Side-chain edits to a nanobody against a bacterial AraC-type helix-turn-helix protein

This site posed the problem of covering a chemically mixed surface. Leucine, phenylalanine and methionine side chains lay among glutamines, arginines and lysines, and a binder had to bury the former without depriving the latter of water or hydrogen bonds.

The target, a bacterial AraC-type helix-turn-helix protein, had the sequence: MSASSFHKHFRAVTSLSPLQFQKQLRLIEARRLMLAAGNTASSAAFAVGYESVPQFTREYRRMFGLPPARDMEAAKEKVRAAA

The starting nanobody was: QVQLVESGGGLVQPGGSLRLSCAASGSIFSVWRKGWYRQAPGKQRELVAHIYSTGYKKYADSVKGRFTISRDNAKNTVYLQMNSLKPEDTAVYYCNEQGLFGDGSGSDDGTGYNSWGQGTQVTVSS

This is the structural model for those sequences.
Amino acid sequence: MSASSFHKHFRAVTSLSPLQFQKQLRLIEARRLMLAAGNTASSAAFAVGYESVPQFTREYRRMFGLPPARDMEAAKEKVRAAA
Amino acid sequence: QVQLVESGGGLVQPGGSLRLSCAASGSIFSVWRKGWYRQAPGKQRELVAHIYSTGYKKYADSVKGRFTISRDNAKNTVYLQMNSLKPEDTAVYYCNEQGLFGDGSGSDDGTGYNSWGQGTQVTVSS
Repeated sequence: MSASSFHKHFRAVTSLSPLQFQKQLRLIEARRLMLAAGNTASSAAFAVGYESVPQFTREYRRMFGLPPARDMEAAKEKVRAAA
Repeated sequence: QVQLVESGGGLVQPGGSLRLSCAASGSIFSVWRKGWYRQAPGKQRELVAHIYSTGYKKYADSVKGRFTISRDNAKNTVYLQMNSLKPEDTAVYYCNEQGLFGDGSGSDDGTGYNSWGQGTQVTVSS
């Protein structure tokens, strides 16, 4: 499969370019690190390849609806409500 | 190849209710932000509601307390429950899916995905 054919197929399946897909995976992994491993927003951002915590925070909020710290607090509240 | 199909529009009296549905086909990403927008004749398209993969919801002030956005990931469908409808809610309602970062850091290459439905007409008239 040629690189051009792969790119077309990837976009047809995912509705994303490979670069856009990678950006989304970084944010998903960062969220997992904060929820499961207890990472701070800063340490999660750097762990997944961000060089700028403000940029990470903006992109995180765009994808998940809240900044990292607020999202973690909301997740704790959901666990308490379910208990 | 993501396609969004809205349904559930119609004519309703003031104070009435409608439920809009938006079925997505070809999409495999439930993490993308979904939303409803509306456009009245002669006006710009405006946000009605967003729902994020985390379950967070945002509403325009004009619809808070009357409209509820929800999603069913198993059916890949987003809903808008509209109660206490008013004549000013008359518009074409559009479903939207967006999964891109629009922070300006690589704007055109990071913000290119944005999928819209064809729209469904909602008319609130006595």

Every structure and outcome here was computed, and nothing was measured. Numbering is sequential along each chain, without an antibody scheme. Each variant was made from, and compared with, the best design so far, called the working design. All edits were to the binder.

V31W, in CDR1, left predicted binding about the same. Val31 had rested on target Met63, and tryptophan kept that contact, reached target Ile28 and hydrogen-bonded to target Gln24. The added contacts brought no evident benefit, and valine stayed.

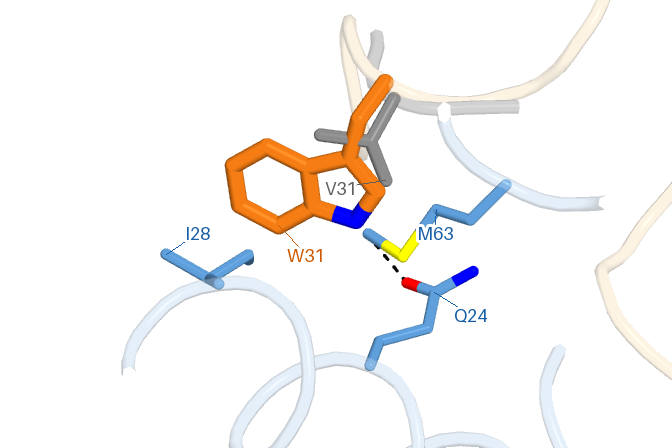
V31W beside target Gln24, Ile28 and Met63, with the old side chain gray, the new one orange and target residues blue. The close-ups each come from a single predicted structure, whose polar contacts are dashed; some don't hold up in repeat predictions, and the text doesn't count them.

The calculation was indifferent to F101L in CDR3. Phe101 had lain against target Lys23 and Glu59, whereas leucine only grazed target Gln20. The binder shifted, and its Phe29 and Trp32 lost contact with target Phe21 and Leu16, respectively. The edit was not kept.

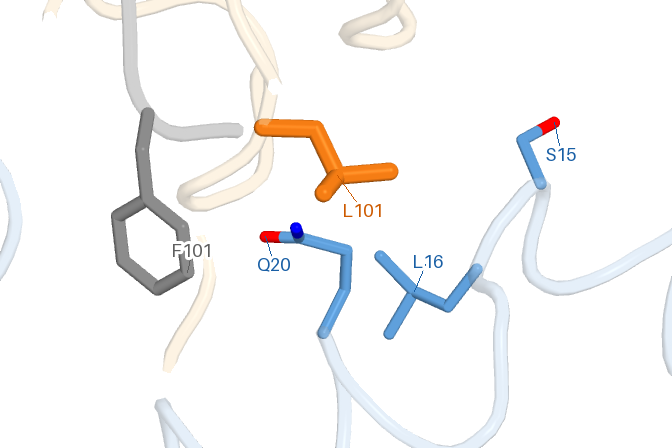
F101L near target Ser15, Leu16 and Gln20, with the old binder overlaid on the new pose.

L100A, also in CDR3, was neither favored nor disfavored. Leu100 had touched target Gln20, while alanine sat against target Arg62 and Met63. A large side chain appeared unnecessary here, but leucine was retained.

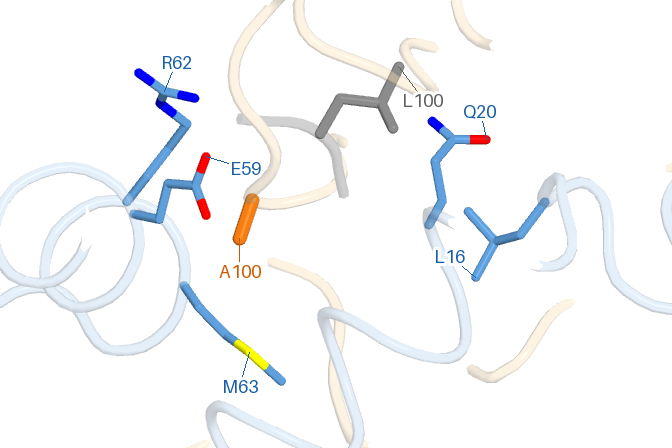
L100A among target Leu16, Gln20, Glu59, Arg62 and Met63.

Y52Q, in CDR2, was expected to give a weaker binder. Tyr52 had covered target Phe64 and Gly65, and the glutamine variant could not be placed reliably. A flexible amide was probably a poor substitute for a flat ring over this patch.

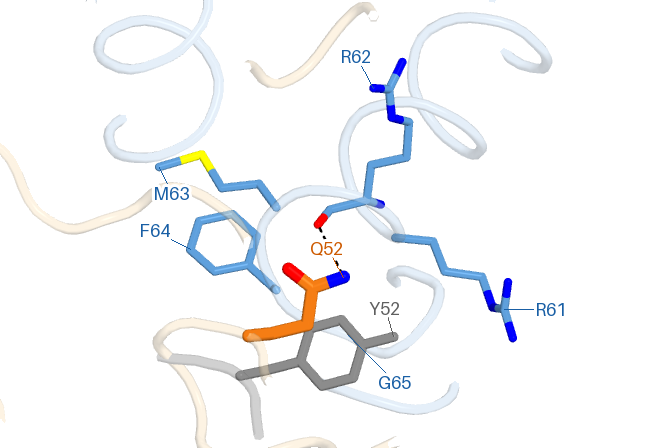
Y52Q beside the target stretch from Arg61 to Gly65.

The combination of T54L in CDR2 with G102L and D103T in CDR3 was disfavored by the calculation. Thr54 had contacted target Phe64, hydrogen-bonded to its backbone and used its own backbone to bond to target Lys78. Binder Gly102 and Asp103 had lacked steady partners. The variant's pose was uncertain, and although losing the threonine hydroxyl may have mattered, no edit was isolated.

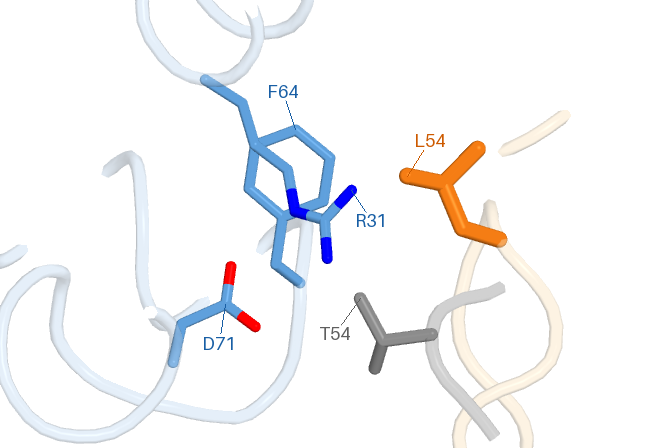
T54L near target Arg31, Phe64 and Asp71.

G110A made no appreciable difference to predicted binding and was set aside. This CDR3 glycine had made no lasting target contact, and the variant yielded no dependable pose from which to judge the added methyl group.

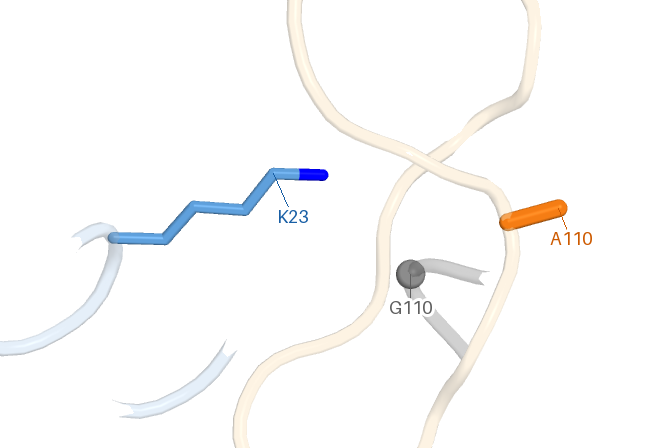
G110A near target Lys23, with the variant overlaid on the earlier pose.

With G99S in CDR3, the prediction stayed roughly level. Glycine had brushed target Gln24, and serine brushed target Leu16 instead. One marginal contact replaced another, and the working design was unchanged.

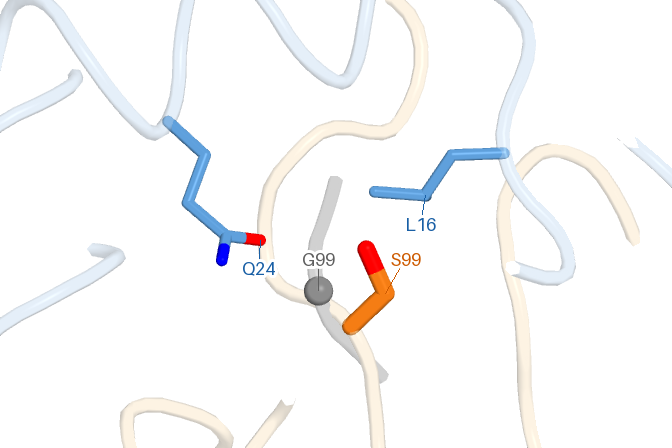
G99S near target Leu16 and Gln24.

The calculation disfavored F29T in CDR1. Phe29 had nestled against target Thr14, Leu16 and Phe21, but threonine gave no trustworthy pose. Its short, partly polar side chain probably could not cover this largely hydrophobic patch.

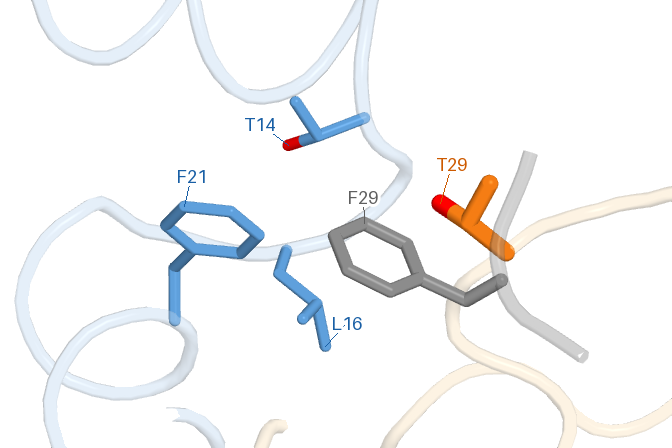
F29T beside target Thr14, Leu16 and Phe21.

Y113H, in CDR3, was expected to make a stronger binder and entered the working design. Tyrosine had only skimmed target Ser15 and Gln20, while the smaller histidine settled against Ser15. Binder Thr111 gained hydrogen bonds to target Arg11 and Gln20, and binder Leu100 met target Glu59, suggesting that the loop as a whole sat better.

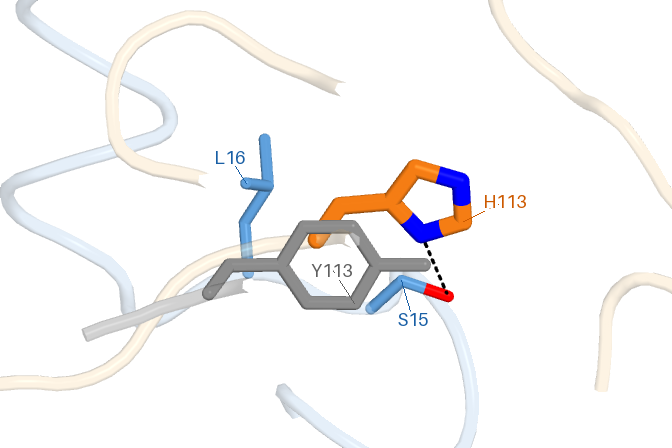
Y113H beside target Ser15 and Leu16.

G99S, tried on this new background, was favored and carried forward. Glycine had lacked a steady partner, and serine again barely reached target Leu16. Binder Leu100 gave up target Leu27 and Glu59 for a backbone hydrogen bond to target Arg62. Binder Phe101 gained target Leu16 and Gln24, while binder Asp108 left target Leu19. Serine may have reshaped the loop in a way that helped only once His113 was present.

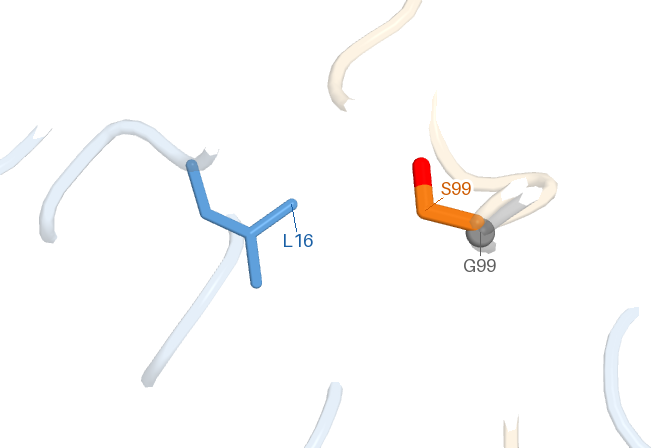
G99S near target Leu16.

F101G was expected to be a weaker binder. Phe101 had by then spanned target Leu16, Gln20, Lys23, Gln24 and Met63, whereas glycine scarcely touched target Arg62. Binder Leu100 gained target Met63 but lost its hydrogen bond to Arg62, and binder His113 lost one to target Ser15. Removing the side chain probably both uncovered this surface and loosened the loop.

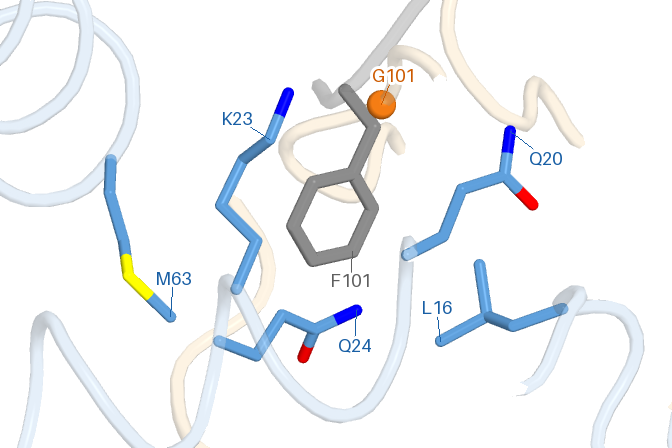
F101G among target Leu16, Gln20, Lys23, Gln24 and Met63.

Y56L, in CDR2, scarcely altered the prediction. Both side chains lay against target Gly65 and Leu66, so nonpolar bulk seemed sufficient without a ring or hydroxyl. Tyrosine remained.

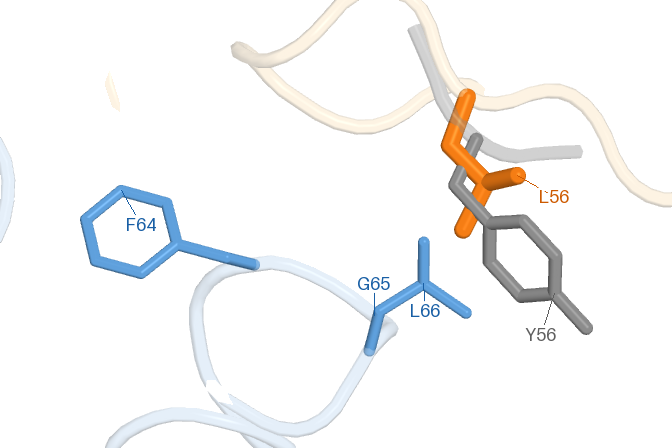
Y56L beside target Phe64, Gly65 and Leu66.

The calculation favored F101V, which joined the working design. Valine kept target Gln20 and Gln24 but relinquished Leu16, Lys23 and Met63. Binder Tyr52 now reached target Met63, and binder Phe29 exchanged target Gln24 for Thr14. A compact, branched side chain may have let neighboring loops settle while supplying support that glycine could not.

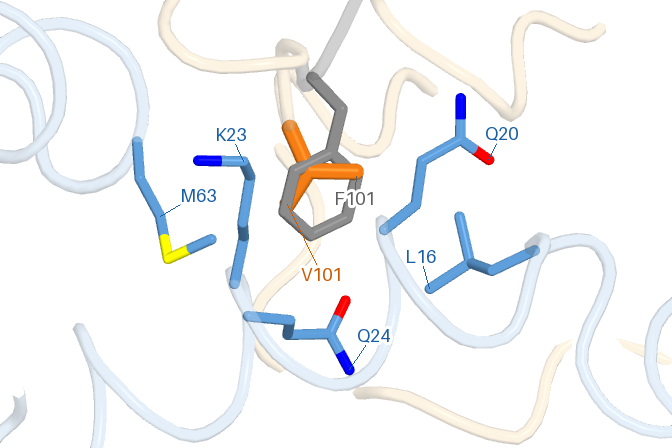
F101V among target Leu16, Gln20, Lys23, Gln24 and Met63.

L100M was about neutral in the calculation and was not adopted. Methionine leaned on target Arg62 as leucine had, though without the backbone hydrogen bond. As with alanine earlier, the position appeared tolerant.

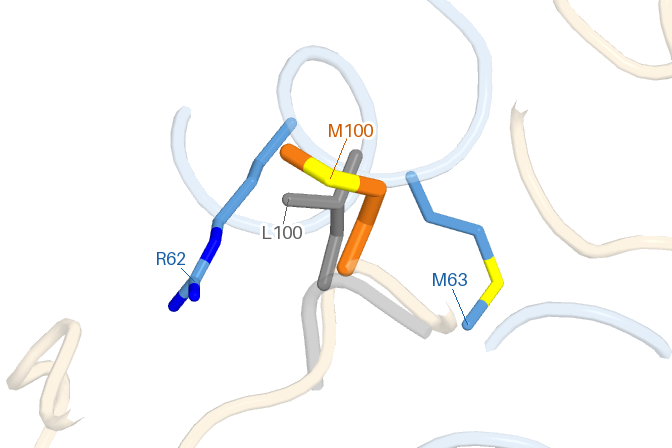
L100M beside target Arg62 and Met63.

F29H was expected to be a much weaker binder. Phe29 had rested on target Thr14 and Phe21, and no reliable pose emerged with histidine. Together with the threonine result, this suggested that the patch needed a large hydrophobic group, for which a polar ring could not substitute.

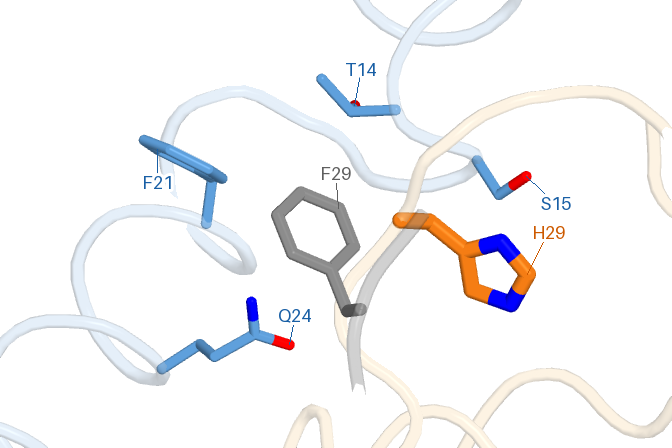
F29H near target Thr14, Ser15, Phe21 and Gln24, with the variant overlaid on the earlier pose.

The reversion H113Y was strongly disfavored by the calculation. Both residues contacted target Ser15, but with tyrosine, binder Val31 lost target Phe64. The larger ring may have disturbed the binder's seating, although the contacts did not explain so large a drop.

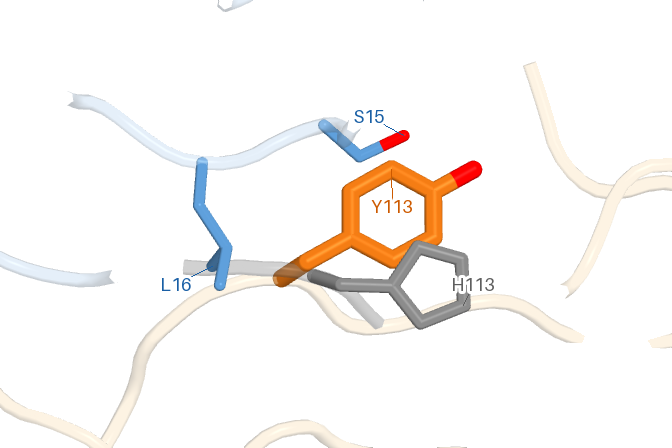
H113Y beside target Ser15 and Leu16.

G104N, in CDR3, left expected binding essentially unchanged. Glycine had glanced off target Lys23, Gln55, Arg58 and Glu59, and asparagine was similarly loose against target Leu19 and Lys23. Binder Phe29 regained target Gln24, while binder Asp108 lost a salt bridge to target Arg62. Glycine was kept.

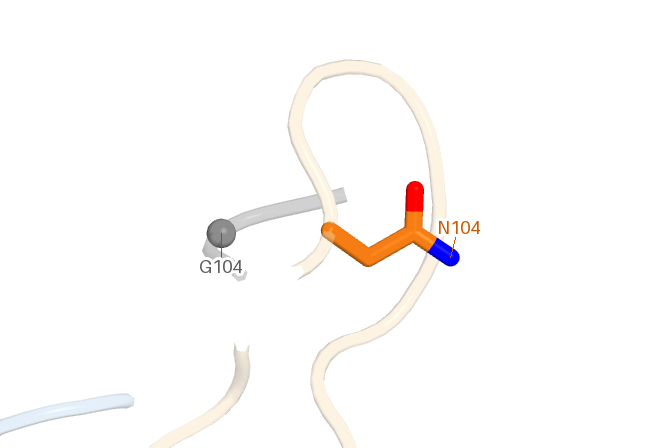
G104N, with the old binder overlaid on the new pose and no target residue close enough to draw.

Together, L100M, S107P and G110D in CDR3 were expected to give a stronger binder and were adopted. Met100 stayed against target Arg62 without leucine's backbone hydrogen bond. Binder Ser107 and Gly110 had lacked steady contacts, but the Pro107 backbone now bonded to Arg62 and Asp110 lightly touched it, while binder Asp108 lost its salt bridge. Proline may have stiffened the loop, and aspartate may have suited the nearby positive charge. L100M alone had been neutral, but the individual contributions could not be separated.

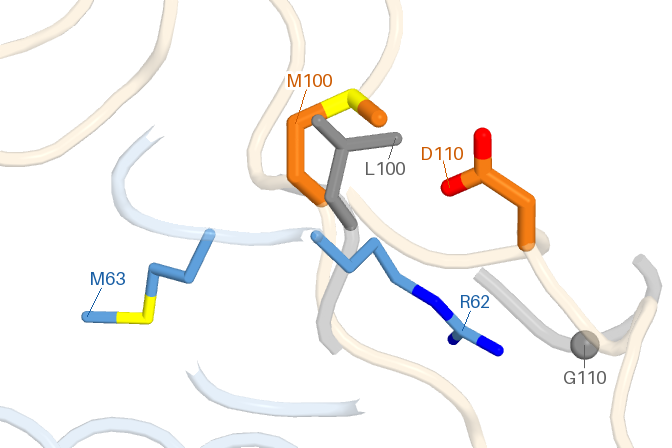
L100M and G110D near target Arg62 and Met63.

The best design overall carried G99S, L100M, F101V, S107P, G110D and Y113H. It had a confidently modelled interface and was expected to be a much stronger binder than the starting nanobody.

Its sequence was: QVQLVESGGGLVQPGGSLRLSCAASGSIFSVWRKGWYRQAPGKQRELVAHIYSTGYKKYADSVKGRFTISRDNAKNTVYLQMNSLKPEDTAVYYCNEQSMVGDGSGPDDDTGHNSWGQGTQVTVSS

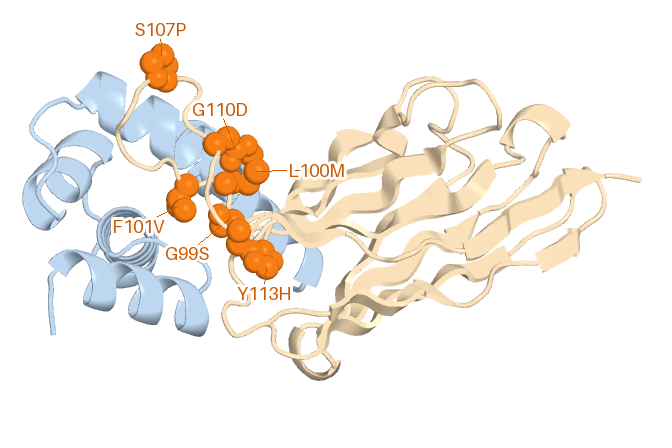
The final complex, with the target pale blue, the binder pale orange and side chains differing from the start as orange spheres.

The predictions favored a binder with hydrophobic Phe29 against target Thr14 and Phe21, and aromatic Tyr52 over target Met63, Phe64 and Gly65. Binder Trp32 covered target Leu16, and the small, polar Thr54 bonded to the backbone of target Phe64, although neither was tested alone. In CDR3, they favored compact Val101 against target Gln20 and Gln24, His113 hydrogen-bonded to target Ser15, and Ser99 in the presence of that histidine. The group of Met100, Pro107 and Asp110 was preferred around target Arg62. Binder positions 31, 56 and 100 tolerated the other hydrophobic side chains tried. The calculations argued against polar replacements at binder positions 29 and 52, glycine at 101, tyrosine at 113, and the combination of T54L, G102L and D103T.